Substitutions in a nanobody designed against an archaeal DNA lyase

The starting design was a 126-residue nanobody, modelled against a mostly helical site on a DNA lyase from Archaea. All structures and effects on binding came from computation, and none was measured.

Target sequence: MSVDSLRCSEVVDTIKRRLREFERLGKYGKTTFDFRPFLDLKIKATIETELAFCISTANSSALSGLKFQKYLEDLSLNELSVGELERLLRKARVRFASRKAEYIKVAIDKFEIVERALKLDDFGARRELLKLKGLGMKESSHFLRNIGRKNLAIVDRHVLRWLDRRGYNFRLPRDYTKAEDVLRRIAKEKSLTLSELDLMIWFEMTRKISK

Starting nanobody: EVQLVESGGGLVQPGGSLRLSCAASGRTSILDVMAWFRQAPGQEREFVAGIILDIDVILYADSVRGRFTNSRDNSKNTLYLQMNSLRAEDTAVYYCAAPLPKMFYSIKNLEDYNYWGQGTLVTVSS

Backbone model:
Amino acid sequence: MSVDSLRCSEVVDTIKRRLREFERLGKYGKTTFDFRPFLDLKIKATIETELAFCISTANSSALSGLKFQKYLEDLSLNELSVGELERLLRKARVRFASRKAEYIKVAIDKFEIVERALKLDDFGARRELLKLKGLGMKESSHFLRNIGRKNLAIVDRHVLRWLDRRGYNFRLPRDYTKAEDVLRRIAKEKSLTLSELDLMIWFEMTRKISK
Amino acid sequence: EVQLVESGGGLVQPGGSLRLSCAASGRTSILDVMAWFRQAPGQEREFVAGIILDIDVILYADSVRGRFTNSRDNSKNTLYLQMNSLRAEDTAVYYCAAPLPKMFYSIKNLEDYNYWGQGTLVTVSS
């Protein structure tokens, strides 16, 4: 099935569904992400496995992260050893598997940092998550958006390229908040949240709606 | 094609132990996962234990965790299920299963499995 055959209304409906899935994860601690029609895939996620997913995406493809998270769906993440995590990451073809396995293990072992962050506003939560190795500005913003936060930008290579086409030449990590401020202004002009804008930019740049 | 044959079932008293074997033959190089399911009379088949073969990541159902141990012999394409501290509710026909290769699958989901053995009966009776 070709994504090029999708109607505009189907894209909008898919974005709305994804946003509701993010809200459910934040409210109930669990959700099912439905990636159709782009992938024949559903993933049951918890806050913990979503955090592991976001760490896995650093300098790696979204598809590899989804394969990794699909394995985690059936596993007890807190009971996996660093060695088991590394092997799962490598099997999913996630880059830098050894370091990411360590980062994920530490993040799960120190999960009270995440619990504390979730009691804060968007900026405070992001600041708290930066205390965890493997969670930079992009990964922290990504995780928070995926649990329903709406006022953070996920500045990855696709978003940077989209900005570059519009005359903004930002360098990361130096310019993260500058890029985010520009995206926030653009979102306001279009009457969108940053979460909505991100999914629309991703579709424009990749013809996919991921998470 | 792949053939799976279970063995090692039998009658055992509560608290006892059994070791099940599942021998895989045929085109076993395509196998990514092997798992044990069980079916008690009048019940649906349920997941017991599984292993992701190339990386030796092992899973257990909550009801058997700590009592059952999954292992394998790479040279013989054989999966073992060591069952300790057996209880009456462990009475079931035990099946070895494997899915067809695909990009995404759920290890615990019965519907993702394509190859099945004929089963071996385990009876735990006082």
């Amino acid at each position: 099935m070709s994504v090029d055959s999708l109607r505009c209304s189907e894209v909008v409906d898919t974005i709305k569904r994804r946003l509701r899935e993010f809200e459910r994860l934040g409210k109930y601690g669990k959700t099912t992400f439905d990636f159709r029609p782009f992938l024949d895939l559903k993933i049951k996620a918890t806050i913990e496995t979503e955090l592991a997913f976001c760490i896995s995406t650093a300098n790696s493809s979204a598809l590899s992260g989804l394969k990794f998270q699909k394995y985690l769906e059936d596993l007890s993440l807190n009971e996996l050893s660093v060695g088991e995590l590394e092997r799962l990451l490598r099997k999913a073809r996630v880059r830098f598997a050894s370091r990411k396995a360590e980062y994920i293990k530490v993040a799960i072992d120190k999960f009270e940092i995440v619990e504390r962050a979730l009691k804060l506003d968007d900026f405070g939560a992001r600041r708290e998550l930066l205390k965890l190795k493997g969670l930079g500005m992009k990964e922290s913003s990504h995780f928070l958006r995926n649990i329903g936060r709406k006022n953070l930008a996920i500045v990855d290579r696709h978003v940077l390229r989209w900005l570059d086409r519009r005359g903004y030449n930002f360098r990361l990590p130096r310019d993260y908040t500058k890029a985010e401020d520009v995206l926030r202004r653009i979102a306001k002009e279009k009457s969108l949240t940053l979460s909505e804008l991100d999914l629309m930019i991703w579709f424009e740049m990749t013809r996919k709606i991921s998470k | 094609e792949v053939q799976l044959v279970e063995s090692g079932g039998g009658l055992v008293q509560p608290g006892g132990s059994l070791r099940l074997s599942c021998a895989a033959s045929g085109r076993t190089s395509i196998l990514d996962v092997m798992a044990w399911f069980r079916q008690a009379p009048g019940q649906e088949r349920e997941f017991v234990a599984g292993i992701i073969l190339d990386i030796d990541v092992i899973l257990y159902a909550d009801s058997v965790r700590g009592r059952f141990t999954n292992s394998r012999d790479n040279s013989k394409n054989t999966l073992y299920l060591q069952m300790n501290s057996l209880r009456a509710e462990d009475t079931a026909v035990y099946y070895c299963a494997a899915p067809l290769p695909k990009m995404f699958y759920s290890i615990k989901n019965l519907e993702d499995y394509n190859y099945w053995g004929q089963g071996t009966l385990v009876t735990v009776s006082s």

Residues are numbered sequentially along each chain, without an antibody numbering scheme. The nanobody's Asp32 in CDR1 and Asp54 in CDR2 formed salt bridges with target Lys91. Also in CDR2, Ile52, Ile55, Val57 and Leu59 covered a surface running from target Lys91 and Leu88 to Leu75 and Asp74. In CDR3, Met103 and Phe104 lay against the region around target Leu63, while Ser106 and the backbone of Ile107 and Lys108 hydrogen-bonded to target Asp74. Framework Arg65 paired with target Glu79. Each variant was built on and compared with the best design so far, called the template.

Changing tyrosine 105 to asparagine in CDR3 was predicted to be harmful. The tyrosine had only grazed target Lys70, Tyr71 and Lys91, and the asparagine kept faint contact with the first two. Such light contacts explain little, though the ring may have helped fill the space between the proteins.

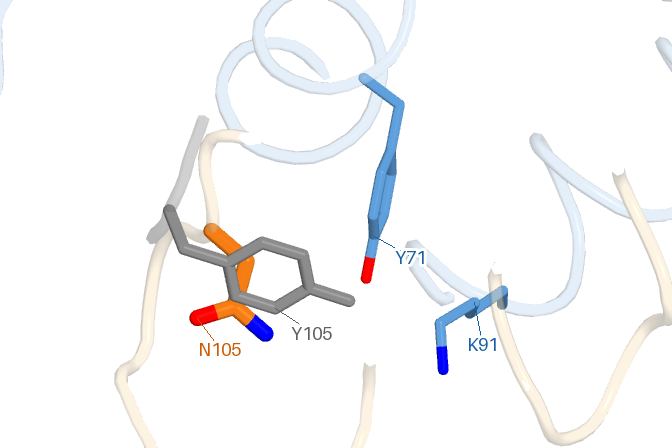
Tyrosine 105 to asparagine near target Tyr71 and Lys91, with the old side chain in gray, the new one in orange and target residues in blue. These views use one predicted model apiece and draw its polar contacts as dashes; the description keeps to bonds found in a majority of the models.

The substitution of phenylalanine 104 to tyrosine, also in CDR3, was predicted to be severely damaging. The phenylalanine had nestled among target Leu41, Leu63, Leu66, Lys67 and Lys70, whereas the variant could not be placed reliably on the target. A site lined by leucines and the hydrocarbon stems of lysines probably offered neither room nor a partner for the added hydroxyl.

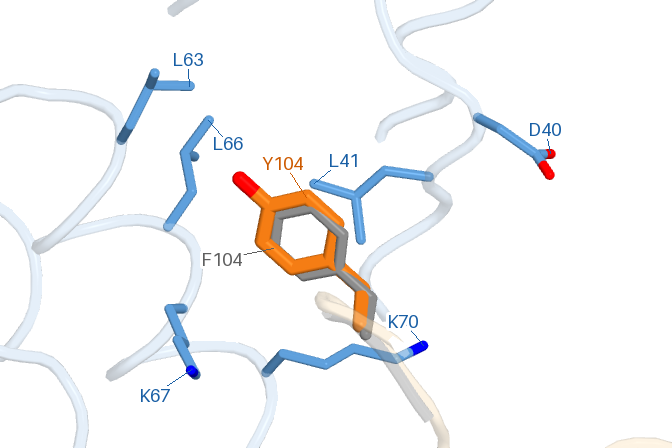
Phenylalanine 104 to tyrosine, with target Leu41, Leu63, Leu66, Lys67 and Lys70.

In CDR2, leucine 59 to threonine was predicted to be advantageous. The leucine had rested on target Asp74 and Leu75. Threonine kept the Leu75 contact and hydrogen-bonded to the backbone of Asp74, and the nanobody's Tyr105 now settled against target Tyr71. With both a methyl and a hydroxyl, threonine seemed well matched to a spot where a nonpolar side chain adjoins exposed backbone. This variant became the template.

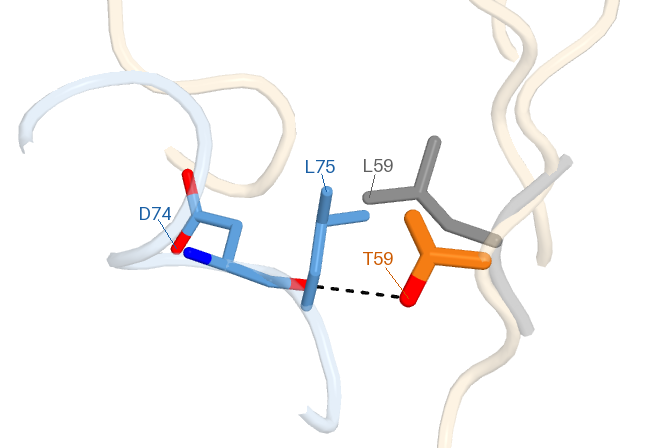
Leucine 59 to threonine beside target Asp74 and Leu75.

A CDR3 variant combining tyrosine 105 to phenylalanine with serine 106 to lysine scored far below the template. Tyr105 had leaned on target Tyr71 and Ser106 had hydrogen-bonded to target Asp74, but the variant had no convincing bound arrangement. Lysine might have been too long for the serine's place despite its complementary charge, although its effect could not be separated from the loss of the tyrosine hydroxyl.

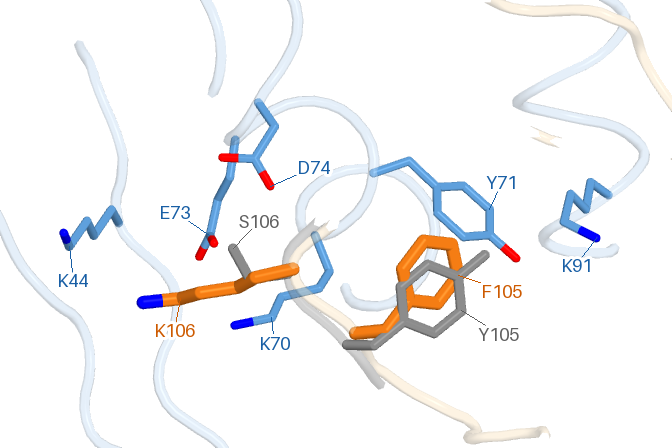
Tyrosine 105 to phenylalanine and serine 106 to lysine, with target Lys70, Tyr71, Glu73 and Asp74.

Together, aspartate 54 to proline and aspartate 56 to proline in CDR2 were predicted to be strongly deleterious. Asp54 had been salt-bridged to target Lys91, while Asp56 only brushed target Arg87. The variant's position on the target was uncertain. Removing the charge pair and restricting the loop backbone with prolines were both plausible causes.

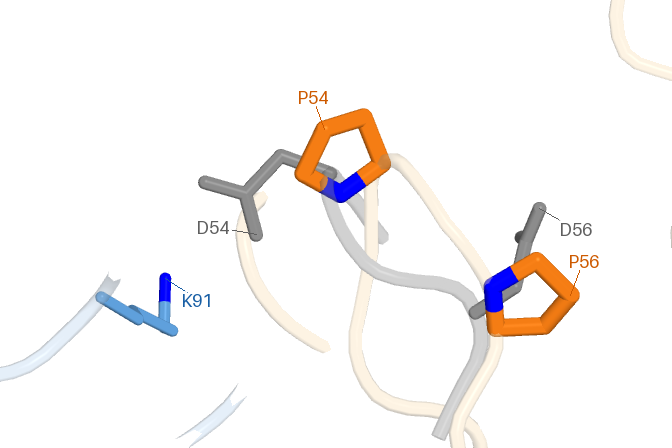
Aspartate 54 to proline and aspartate 56 to proline, with target Lys91.

Pairing aspartate 56 to glycine with valine 57 to isoleucine in the same loop was predicted to be helpful. Glycine made no lasting contact, giving up the aspartate's slight touch on target Arg87. Isoleucine lay against target Leu75, Glu84 and Leu88, as valine had in the template. Its extra carbon may have filled that patch better, or glycine may have eased the turn. Both substitutions were carried forward.

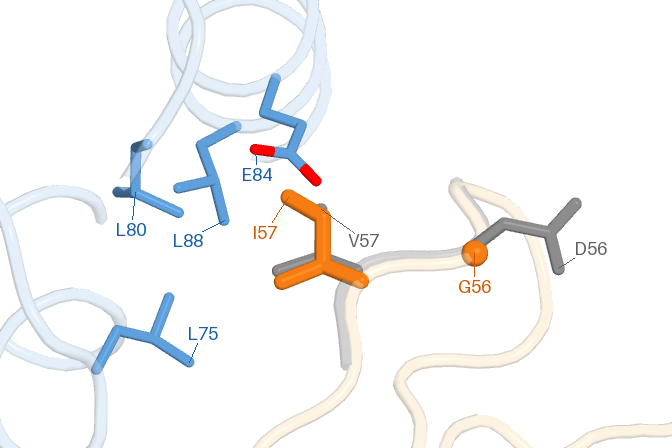
Aspartate 56 to glycine and valine 57 to isoleucine, with target Leu75, Leu80, Glu84 and Leu88.

The variant with isoleucine 57 to aspartate in CDR2 and tyrosine 105 to glutamate in CDR3 scored far below the new template. Ile57 had covered target Leu75, Glu84 and Leu88, and Tyr105 had met target Tyr71. No dependable complex emerged with the acids in their place. Burying carboxylates against largely nonpolar surfaces, in one case beside a glutamate, was probably costly, but either substitution could have dominated.

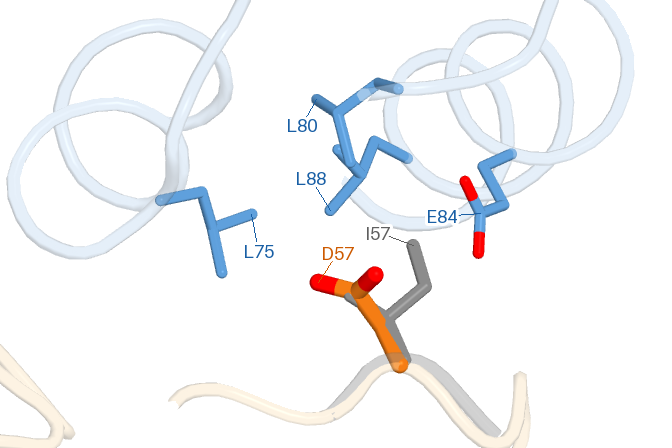
Isoleucine 57 to aspartate, laid onto the earlier design's pose, with target Leu75, Leu80, Glu84 and Leu88.

On its own, serine 106 to alanine in CDR3 was predicted to be very harmful. The serine's hydrogen bond to target Asp74 disappeared, and alanine only skimmed target Lys70, Glu73 and Asp74. Since the two residues differ by just a hydroxyl, that group appeared important for holding the loop against the aspartate.

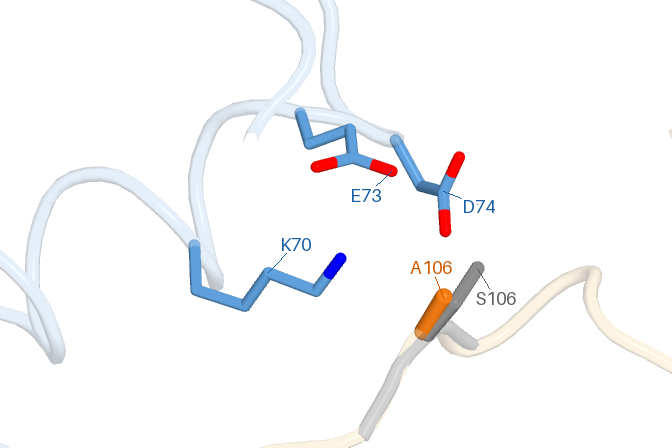
Serine 106 to alanine near target Lys70, Glu73 and Asp74.

Aspartate 32 to serine in CDR1, made alongside aspartate 54 to arginine in CDR2, was predicted to be highly damaging. Both aspartates had formed salt bridges with target Lys91, and the variant found no well-defined placement. The pair stripped the lysine of its acidic partners and put a positive charge nearby, a likely explanation that did not establish how much each position mattered.

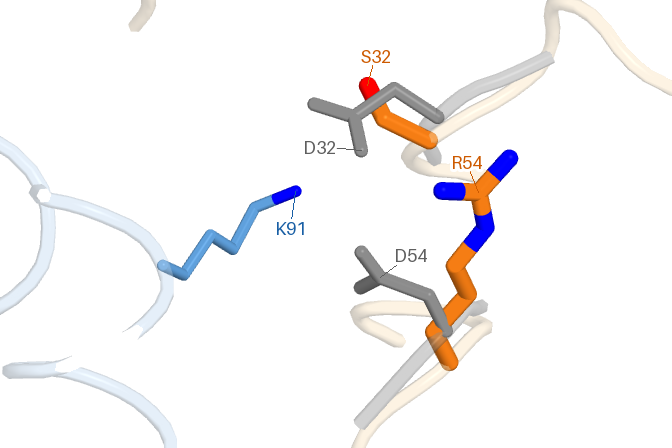
Aspartate 32 to serine and aspartate 54 to arginine, with target Lys91.

With isoleucine 55 to tryptophan in CDR2, the design scored far below the template. Ile55 had fitted against target Arg87, Leu88 and Lys91 while its backbone hydrogen-bonded to Arg87. The tryptophan variant could not be docked with confidence. The indole was presumably too bulky for this stretch of helix, even though it preserved hydrophobic character.

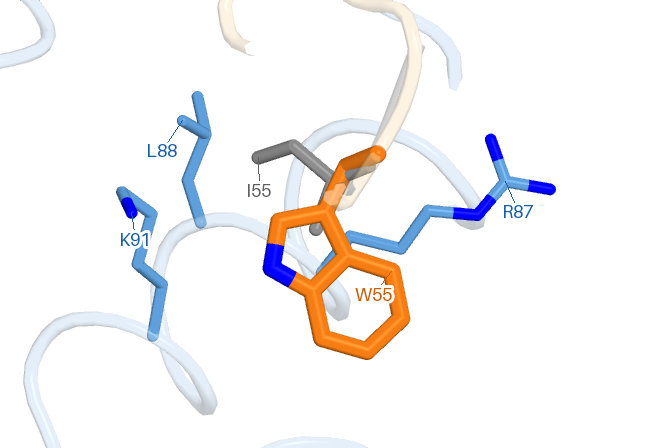
Isoleucine 55 to tryptophan, with target Arg87, Leu88 and Lys91.

The combination of isoleucine 55 to arginine in CDR2 and phenylalanine 104 to isoleucine in CDR3 was predicted to be severely deleterious. It altered the residues facing target Leu88 and the patch around target Leu63, and left the binding mode unresolved. Arginine may have been repelled by target Arg87 and Lys91, and isoleucine may have filled the ring's space poorly. Neither effect was isolated.

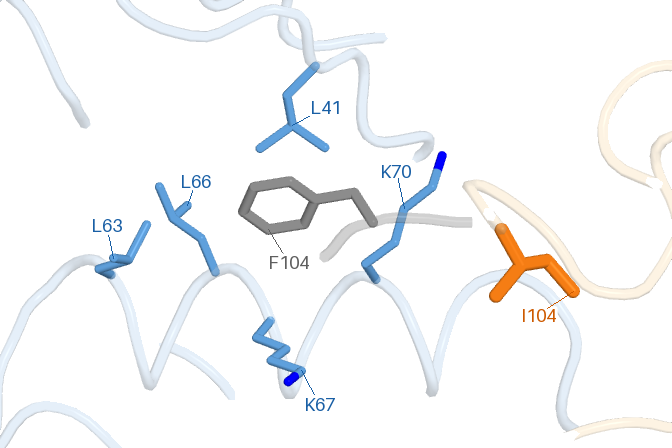
Phenylalanine 104 to isoleucine, laid onto the earlier design's pose, with target Leu41, Leu63, Leu66, Lys67 and Lys70.

Lengthening aspartate 54 to glutamate in CDR2 was predicted to be harmful. The salt bridge with target Lys91 survived, but the aspartate's close packing against that lysine did not. Charge alone therefore seemed insufficient, with the shorter side chain giving the snugger fit.

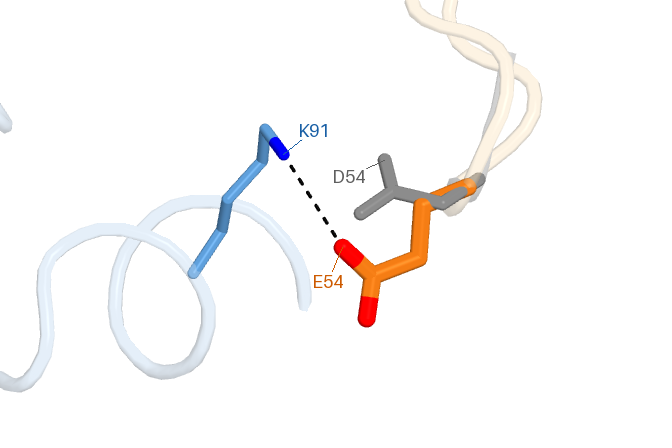
Aspartate 54 to glutamate beside target Lys91.

Isoleucine 55 to glutamine in CDR2 scored far below the template. The isoleucine's contacts with target Arg87, Leu88 and Lys91 gave way to a complex too uncertain to interpret. Glutamine is much closer to isoleucine in size than tryptophan is, so the two results suggested that this position needed both a compact shape and a nonpolar surface.

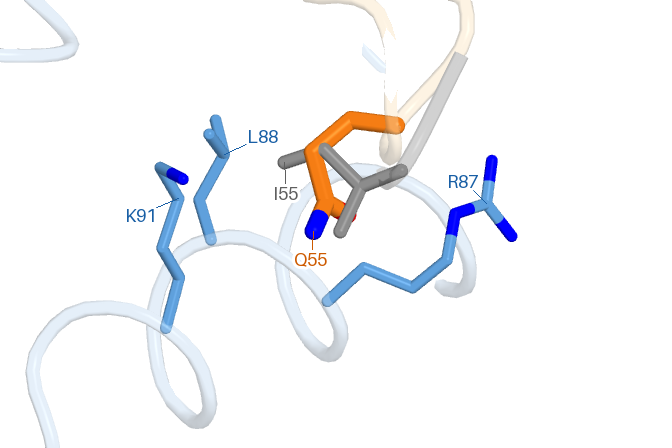
Isoleucine 55 to glutamine, with target Arg87, Leu88 and Lys91.

Near the start of CDR3, proline 99 to leucine was predicted to be beneficial. Neither residue made steady contact with the target. Further along the loop, however, Lys102 and Met103 gained backbone hydrogen bonds to target Lys67, while Lys108 lost its backbone bond to target Asp74. The effect was presumably indirect, with release of the proline's constraint letting the loop sit differently. The leucine was kept in the template.

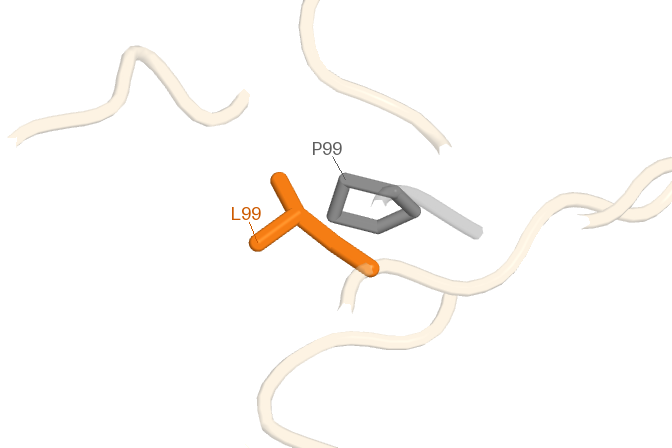
Proline 99 to leucine, with no target residue close enough to be drawn.

In that template, serine 106 to asparagine in CDR3 was predicted to be very damaging. Asparagine still hydrogen-bonded to target Asp74, and it also touched and bonded to target Glu73. Elsewhere, Asp54 lost its packing on target Lys91, Thr59 slipped off target Leu75, and Lys102 lost its backbone bond to target Lys67. The larger side chain seemed to gain local contacts by displacing the rest of the interface.

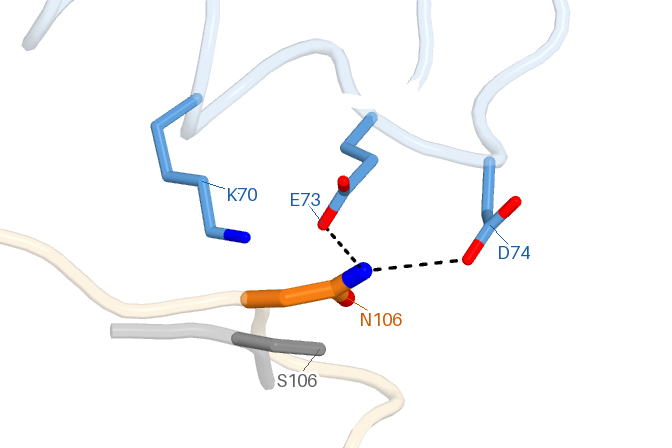
Serine 106 to asparagine near target Lys70, Glu73 and Asp74.

Serine 106 to tryptophan also scored far below the template. In place of the serine's bond to target Asp74, the indole lay against target Lys70 and Glu73 and hydrogen-bonded to the latter. The backbone bonds from Lys102 and Met103 to target Lys67 were both lost, suggesting that the bulk had pushed CDR3 out of position.

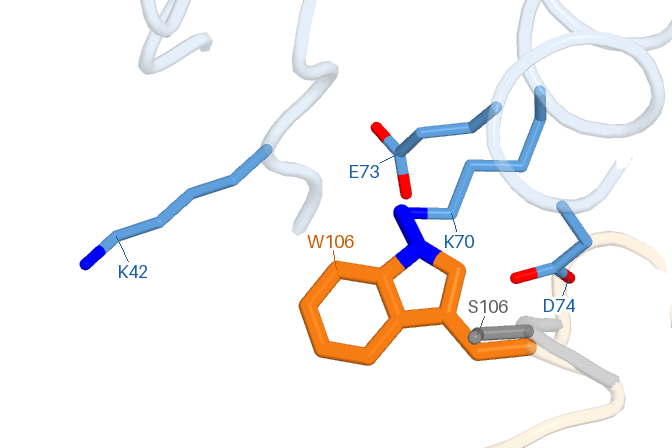
Serine 106 to tryptophan, with target Lys42, Lys70, Glu73 and Asp74.

Threonine 59 to tryptophan in CDR2, together with phenylalanine 104 to glutamate in CDR3, was predicted to be strongly deleterious. Thr59 had engaged target Leu75 and the backbone of Asp74, and Phe104 had occupied the leucine-rich patch. No credible bound structure remained. Crowding at position 59 or a charge among the target's leucines could each have been responsible.

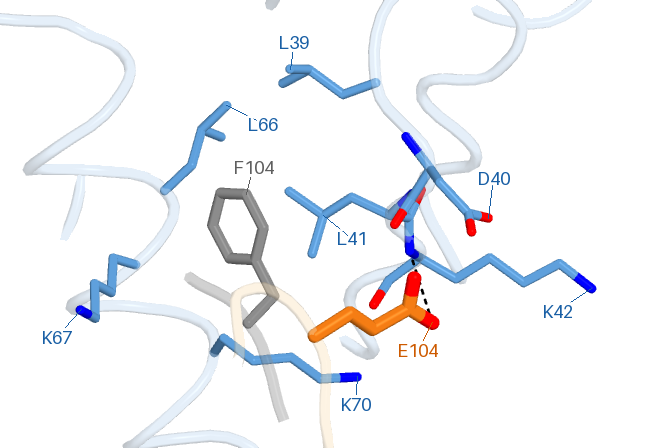
Phenylalanine 104 to glutamate, with target Leu41, Leu66, Lys67 and Lys70.

The best design carried aspartate 56 to glycine, valine 57 to isoleucine, leucine 59 to threonine and proline 99 to leucine. It scored far above the starting design, and its interface was predicted with confidence.

Final nanobody: EVQLVESGGGLVQPGGSLRLSCAASGRTSILDVMAWFRQAPGQEREFVAGIILDIGIITYADSVRGRFTNSRDNSKNTLYLQMNSLRAEDTAVYYCAALLPKMFYSIKNLEDYNYWGQGTLVTVSS

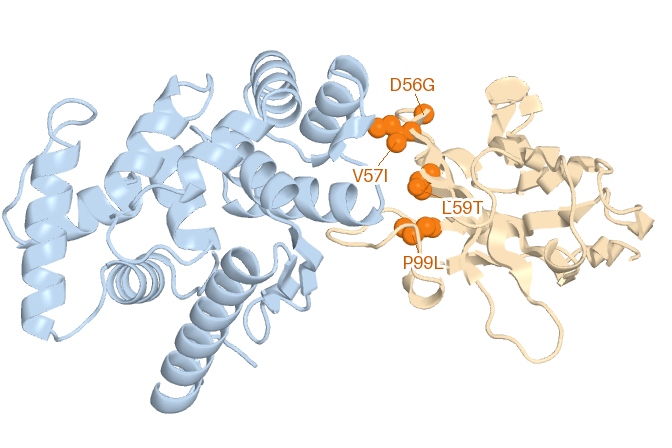
The whole final complex, with the target in pale blue, the nanobody in pale orange and the side chains that differ from the start as orange spheres.

For this target, the predictions favored two nonpolar anchors supported by short polar side chains. One anchor was the nanobody's Phe104 among target Leu41, Leu63 and Leu66, where even an added hydroxyl was disfavored. The other was Ile55 against target Arg87 and Leu88, joined by Ile57, which was introduced together with Gly56. Target Lys91 was best met by aspartates at nanobody positions 32 and 54, with the direct evidence coming from position 54. Around target Asp74, the preference was for small hydroxyl-bearing residues, Ser106 for the side chain and Thr59 for the backbone. Tyr105 suited the surface by target Tyr71, and leucine at position 99 accompanied backbone bonding from CDR3 to target Lys67.

The predictions argued against bulky or polar replacements for Ile55, lengthening Asp54, and either enlarging Ser106 or removing its hydroxyl. Charges on the nonpolar patches and prolines in CDR2 also fared poorly, though they were tried only in pairs of substitutions. New local contacts were not favored when they came at the expense of the fit elsewhere.